Biochemist: Our target is the ABM domain-containing protein from Micromonosporaceae, perhaps one domain of it.
Target sequence: MTEHVLSVTSATVPPESEAAVVAAYRTATEALPHMVLRTFLAKGEANEWRITTLWRSREQLEAYRRSVPTTAAVKIFKDVGAEPTVAIFDVVHETSAE
Starting binder, 93 residues: NNDEDEVIPFPVPLGPGVRLHVFVGFEEDEEDEDYSYVYINFQLGDENAPIRNRSYRKRVRREEARALRRALREALAAGDPEAALQLLLELLQ

The predicted pose of the binder on its target:
Amino acid sequence: MTEHVLSVTSATVPPESEAAVVAAYRTATEALPHMVLRTFLAKGEANEWRITTLWRSREQLEAYRRSVPTTAAVKIFKDVGAEPTVAIFDVVHETSAE
Amino acid sequence: NNDEDEVIPFPVPLGPGVRLHVFVGFEEDEEDEDYSYVYINFQLGDENAPIRNRSYRKRVRREEARALRRALREALAAGDPEAALQLLLELLQ
Repeated sequence: MTEHVLSVTSATVPPESEAAVVAAYRTATEALPHMVLRTFLAKGEANEWRITTLWRSREQLEAYRRSVPTTAAVKIFKDVGAEPTVAIFDVVHETSAE
Repeated sequence: NNDEDEVIPFPVPLGPGVRLHVFVGFEEDEEDEDYSYVYINFQLGDENAPIRNRSYRKRVRREEARALRRALREALAAGDPEAALQLLLELLQ
């Protein structure tokens, strides 16, 4: 049994770049690799944006990160001139309304 | 190692500054242990273009999935990602 991992890629995105971020996210997530269970693009206060992704395991996330020069989430923000940060969390409990 | 949750990632050069990134995942069929699923994700993009994706799932017999995993690893160990890609394209036909 593998435990899921959550990655959170965050950046400040000015209002004039929001449409570009949304469009790039939609394109990058048209299909998801097997190791991605779920992903979200969210906007918070003070123009903070986040791409949050639930991965099947830490091993699979690490394999993905080693295999590409830049993750899709980081590229999306960098392409609009933002400076993203990344935080990785082990999922210790998961509950769904369904 | 017989890890059924393994992801096999590899790049395939397509041209100057253009790479296809391939991710192959394997999962046993929970309802029938004689079968497995092969998951294939293709990601195309470069520094100046958006990432584009396509995903496929193929149900195969368990021994076929194991043979595919071994063949992919052998091709990649030989430095031949084009041969690895060809194995996947033949599977998807």
How does the starting design sit?

Structural biologist: In the model, strands 2, 3 and 4 of the binder, with nearby loops, cover a patch of target helices and loops. The binder's F23 packs on the target's M35 and Y64, while Y39 and E27 lie against H34. At one edge, R52 and R54 form salt bridges with the target's E30. At another, the backbone of D46, E47 and A49 hydrogen-bonds to K75. Every structure and every outcome here is computed, with binding labels taken from interface scores on predicted complexes, not from measurements.

Biochemist: The first step is S55R. S55 is on strand 4, and its side chain hydrogen-bonds to the backbone of the target's L32. What does arginine do?

Structural biologist: It underperforms the working design in silico, so S55 stays. The model can't place the new interface with confidence, so there are no new contacts to read. Arginine's much greater bulk and its charge may be hard to fit where a small hydroxyl sat.

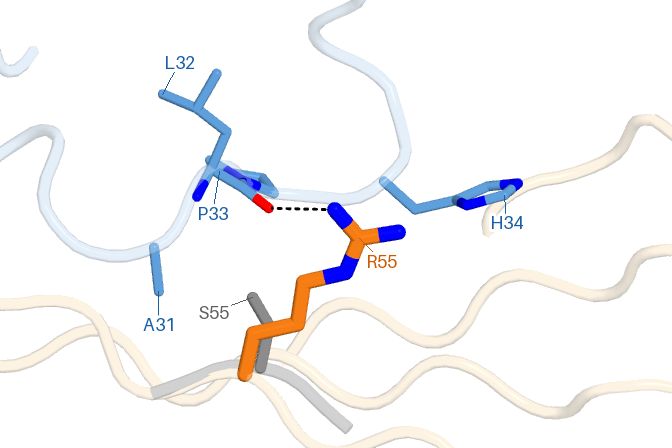
S55R near the target's A31, L32, P33 and H34, with the old side chain gray, the new one orange and the target blue. Here and below, any dashes link polar atoms that lie close in one sampled model; only those that persist from model to model count as bonds in the text.

Biochemist: Next is R52E, also on strand 4. R52 packs on the target's T27 and pairs with E30.

Structural biologist: This change underperforms in silico, and R52 is kept. Again the predicted placement is too uncertain to give contacts. The likely reason is charge: glutamate puts a negative group where a positive one faced the acidic E30.

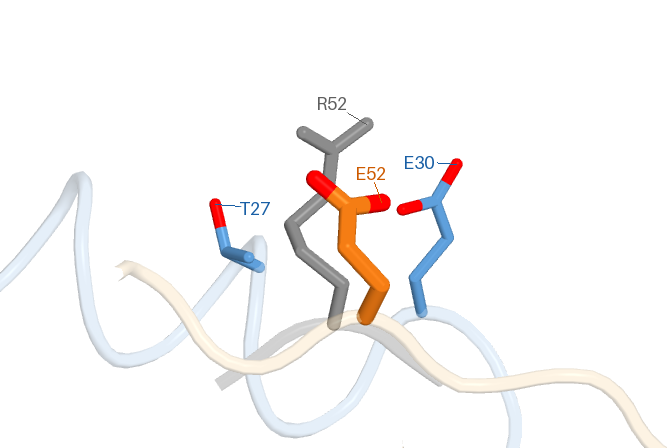
R52E near the target's T27 and E30.

Biochemist: Then D5E, in the loop before strand 1. What does D5 do to begin with?

Structural biologist: Its backbone hydrogen-bonds to the target's Q60. With glutamate the design performs about the same in silico, so the working design doesn't change. The backbone bond to Q60 remains, and the side chain is still acidic, which probably explains the small effect.

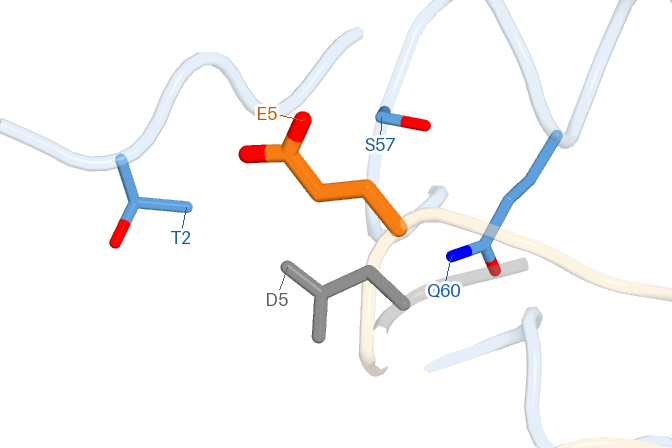
D5E near the target's T2, S57 and Q60.

Biochemist: Q43K is the next step. Q43 is on strand 3 and makes only slight contact with the target's P33 and Y64.

Structural biologist: Lysine underperforms the working design in silico, and Q43 stays. No reliable pose comes out, so the contacts can't explain the result. One possibility is that a full positive charge is less welcome beside a proline and a tyrosine than a neutral amide.

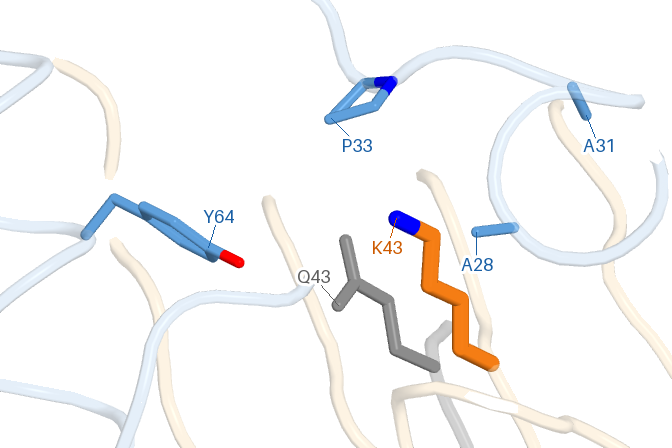
Q43K near the target's A28, A31, P33 and Y64.

Biochemist: At position 55 again, the change is S55Y. The serine still holds the backbone of L32.

Structural biologist: Tyrosine underperforms in silico too, and the working design keeps S55. The model is unsure where the interface settles. Tyrosine has a hydroxyl of its own, so polarity alone doesn't account for this; its size is the likelier problem.

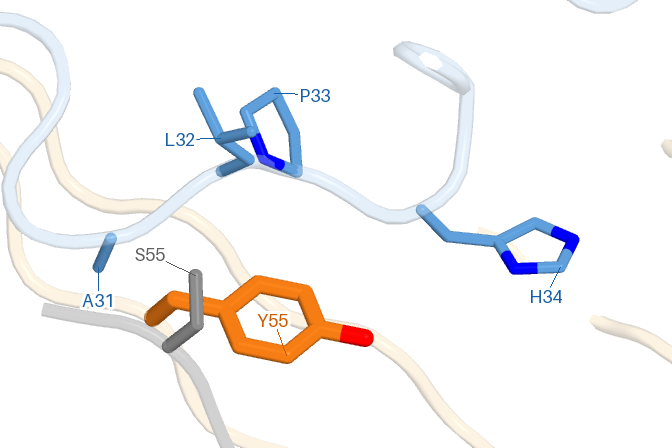
S55Y near the target's A31, L32, P33 and H34.

Biochemist: F23R replaces the strand 2 phenylalanine that packs on the target's M35 and Y64.

Structural biologist: That change underperforms in silico, so F23 remains. The prediction offers no dependable contacts for the arginine. Phenylalanine gives M35 and Y64 a greasy aromatic surface, and a charged chain is probably a poor substitute.

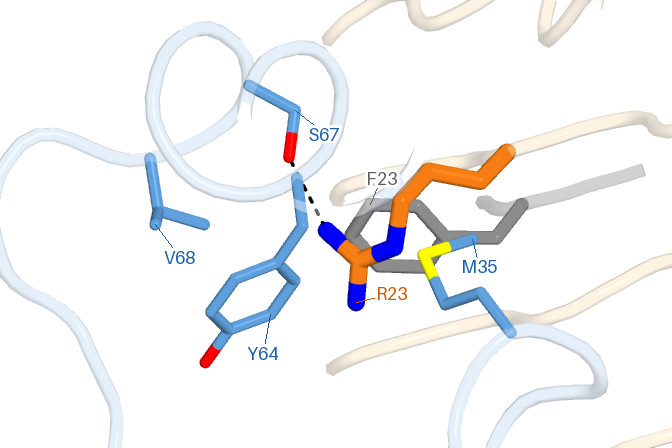
F23R near the target's M35, Y64, S67 and V68.

Biochemist: R52K returns to the residue that packs on T27 and pairs with E30.

Structural biologist: In silico, lysine matches the working design, which still carries R52. K52 packs on T27, though the model no longer shows the salt bridge with E30. Lysine keeps the positive charge near that acid, and this may be enough.

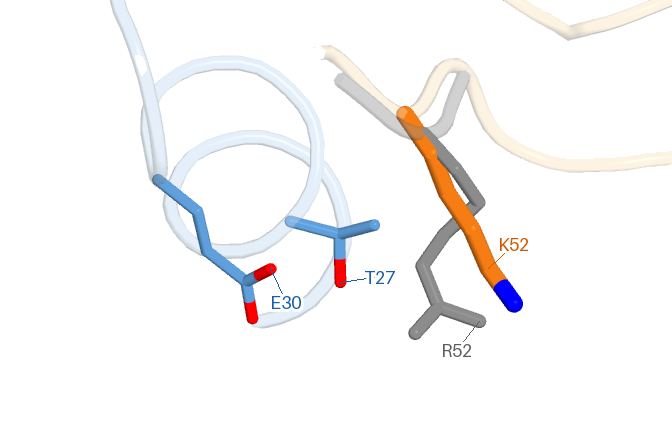
R52K near the target's T27 and E30.

Biochemist: On strand 2, H21 packs on the target's V68. The change is H21M.

Structural biologist: The two designs perform about equally in silico, and H21 is retained. M21 packs on V68 and also on S67. A flexible, nonpolar side chain seems to cover this spot about as well as histidine does.

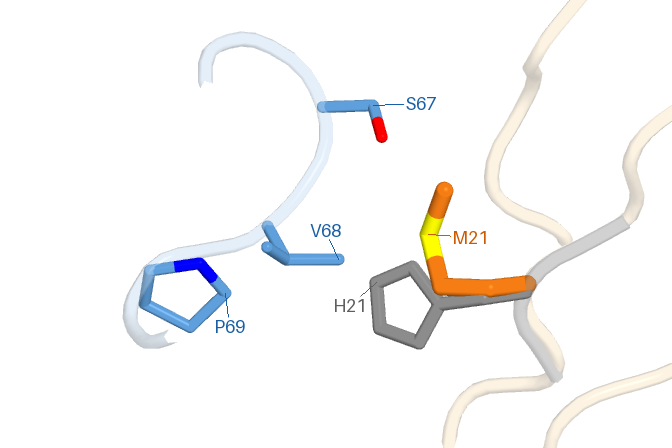
H21M near the target's S67, V68 and P69.

Biochemist: E47S is in the loop after strand 3, where the backbone of E47 hydrogen-bonds to the target's K75.

Structural biologist: There is no real difference in silico, so E47 stays. S47 loses that bond and only grazes K75. The design seems to tolerate the loss, perhaps because neighboring residues also reach K75.

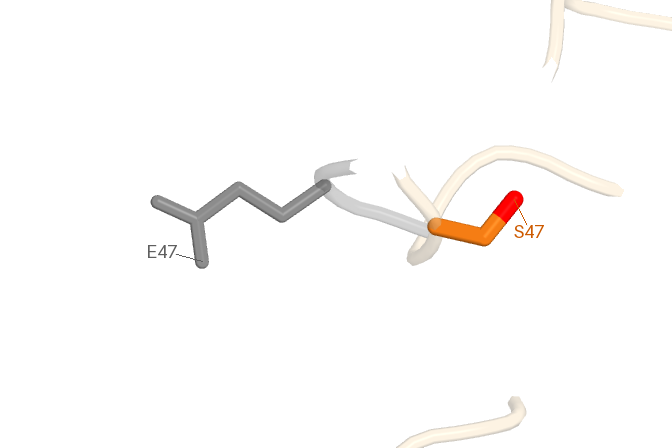
E47S, with the old binder laid onto the new pose and no target residue close enough to be drawn.

Biochemist: Position 55 comes up once more, now as S55N.

Structural biologist: Asparagine performs on a par with serine in silico, and the working design keeps S55. N55 still hydrogen-bonds to the backbone of L32, and it adds packing on the target's A31. It is a modest, neutral, polar side chain, which likely suits the space better than arginine or tyrosine.

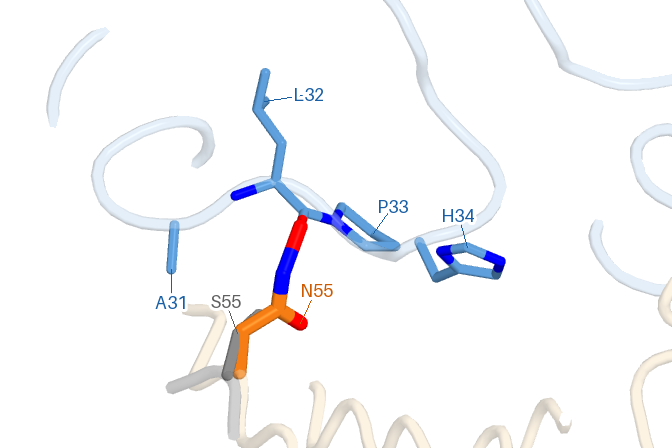
S55N near the target's A31, L32, P33 and H34.

Biochemist: E27Q is on strand 2, where E27 packs on the target's H34.

Structural biologist: This one also ties with the working design in silico, and E27 is kept. Q27 touches H34 only lightly. The charge at this position appears to matter little to the prediction.

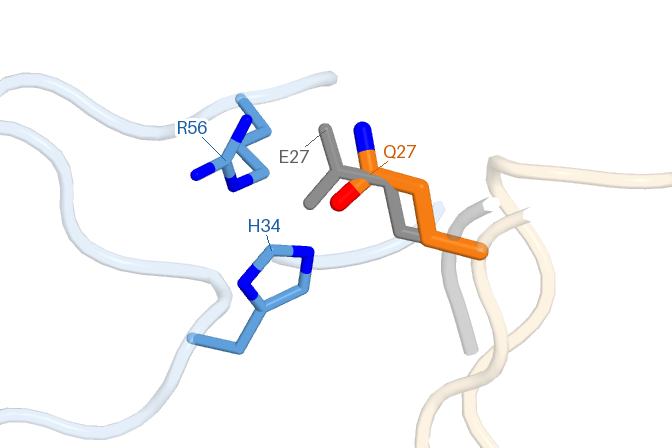
E27Q near the target's H34 and R56.

Biochemist: G25Q is nearby on strand 2. G25 has no side chain and just brushes the target's H34.

Structural biologist: Glutamine far outperforms the working design in silico, so Q25 is carried forward. It packs on H34, and its side chain hydrogen-bonds to the backbone of M35 and to Q60. Elsewhere, V7 now packs on the target's A63, F23 on S67, and Q43 hydrogen-bonds to Y64. A polar side chain able to both pack and hydrogen-bond probably fills a gap that glycine left.

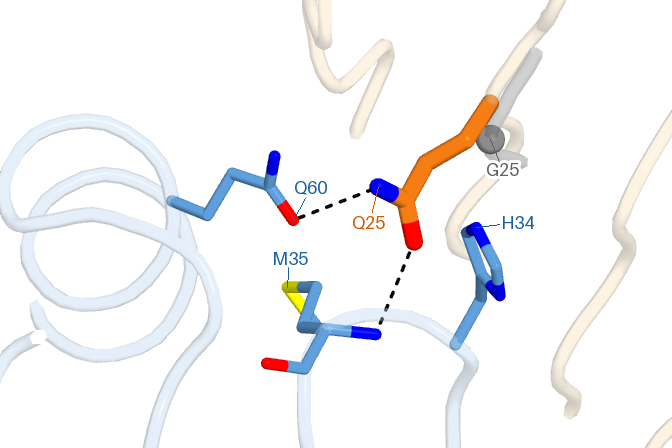
G25Q near the target's H34, M35 and Q60.

Biochemist: With Q25 in place, the next step is R52Y. In this working design R52 packs on T27.

Structural biologist: Tyrosine far underperforms in silico, and R52 stays. Y52 finds no steady contact with the target. I51 gains packing on A24 and T27 but loses its backbone pairing with A28, and the Q43 bond to Y64 goes too. At K75, the backbone bond moves from D46 to E47. Losing the positive charge near E30 is a plausible cause, since lysine kept it and did no harm.

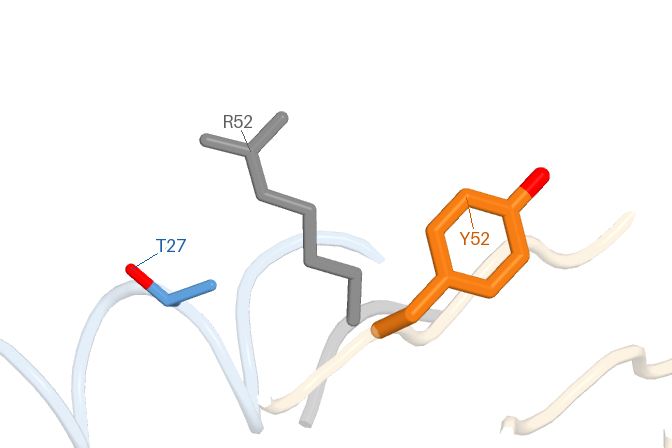
R52Y near the target's T27.

Biochemist: Y39H changes a strand 3 residue that packs on the target's H34.

Structural biologist: Histidine underperforms the working design in silico, so Y39 remains. H39 still packs on H34, so that contact doesn't explain the drop. Elsewhere, the binder's D5 now lies close to the target's E3, which has the same charge. Histidine's smaller ring may simply cover less.

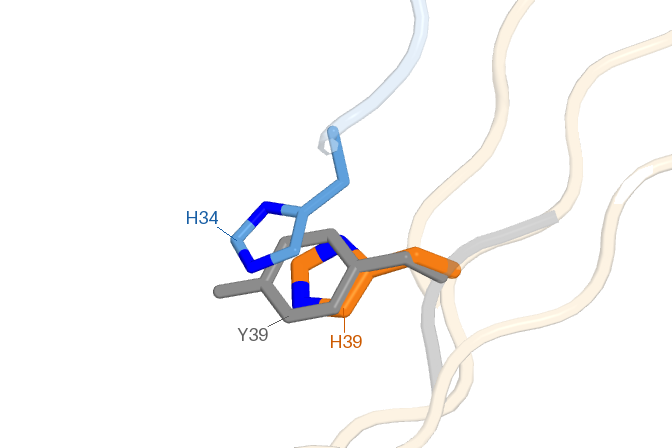
Y39H near the target's H34.

Biochemist: D5L goes back to the loop before strand 1, where D5 now makes slight contact with Q60.

Structural biologist: Leucine underperforms in silico, and D5 is kept. L5 lightly touches H34 and Q60, so the contacts say little about why. Swapping an acid for a greasy side chain among polar neighbors may be the cost.

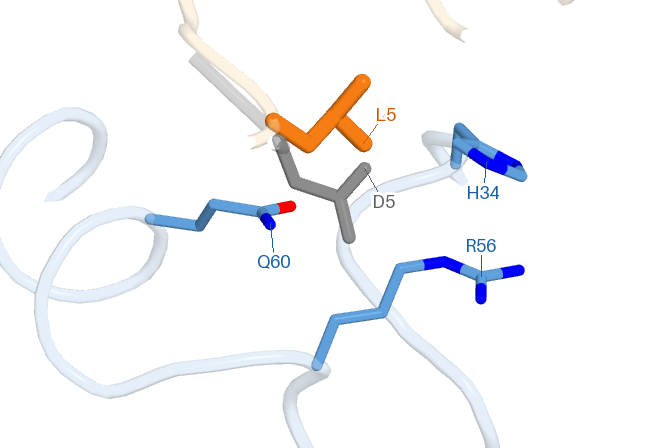
D5L near the target's H34, R56 and Q60.

Biochemist: Y39K tries lysine where Y39 packs on H34.

Structural biologist: It far underperforms the working design in silico, and Y39 stays. The model settles on no trustworthy placement. Lysine lacks the aromatic face that tyrosine lays against H34, and that is the likeliest reason.

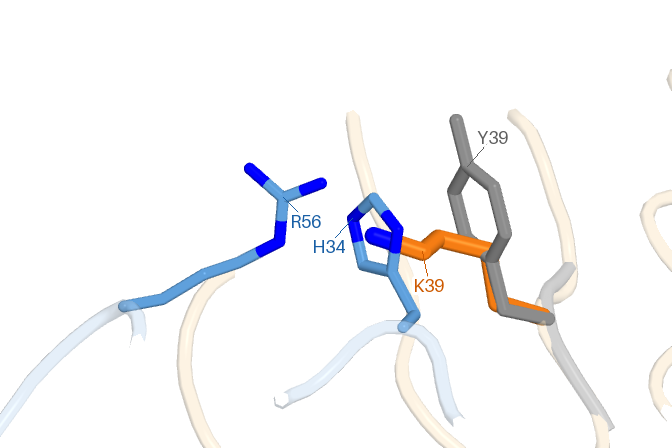
Y39K near the target's H34 and R56, with the variant laid onto the earlier design's pose.

Biochemist: G45H is near the end of strand 3. G45 makes no steady contact with the target.

Structural biologist: Histidine outperforms the working design in silico and is carried forward. H45 packs on the target's V68. P50 gains packing on A24 and T27, and N53 on A31, while F23 loses S67. The added side chain probably covers surface that glycine left open.

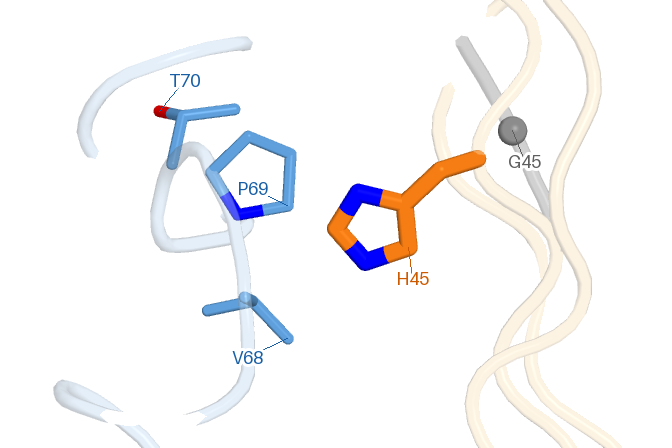
G45H near the target's V68, P69 and T70.

Biochemist: So which design is best overall?

Structural biologist: The one carrying G25Q/G45H, which far outperforms the start in silico.
Final design: NNDEDEVIPFPVPLGPGVRLHVFVQFEEDEEDEDYSYVYINFQLHDENAPIRNRSYRKRVRREEARALRRALREALAAGDPEAALQLLLELLQ

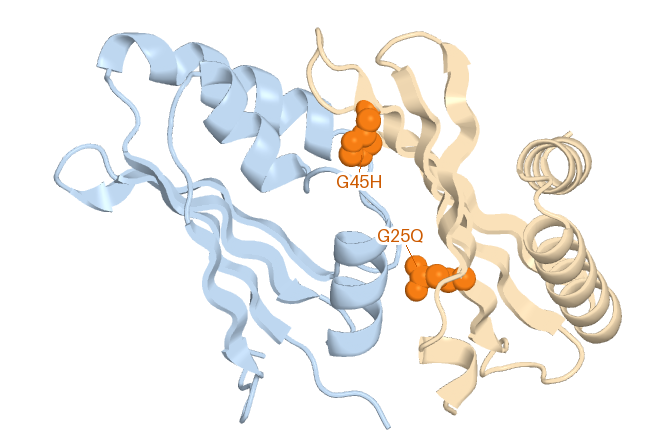
The whole final complex, with the target pale blue, the binder pale orange and the side chains that differ from the start as orange spheres.

Biochemist: What, then, does this target want from a binder?

Structural biologist: The predictions favor filling the gaps on strands 2 and 3. At position 25, glutamine suits H34, the M35 backbone and Q60; at 45, histidine suits V68. Around them, keep an aromatic at 23 for M35 and Y64, and tyrosine at 39 against H34, where histidine is worse and lysine far worse.

Position 52 favors a positive charge near E30: arginine or lysine, not glutamate or tyrosine. Position 55 favors a small polar side chain, serine or asparagine, that reaches the L32 backbone, and disfavors arginine and tyrosine. Keep 43 neutral rather than lysine, and 5 acidic rather than leucine, though the reasons there are less clear. Positions 21, 27 and 47 tolerate the single changes tried.

V7, I51, N53 and R54 also make contacts in the final model, but no step changes them, so their importance is untested. Above all, the predictions warn against putting bulk or charge where the target offers it no partner.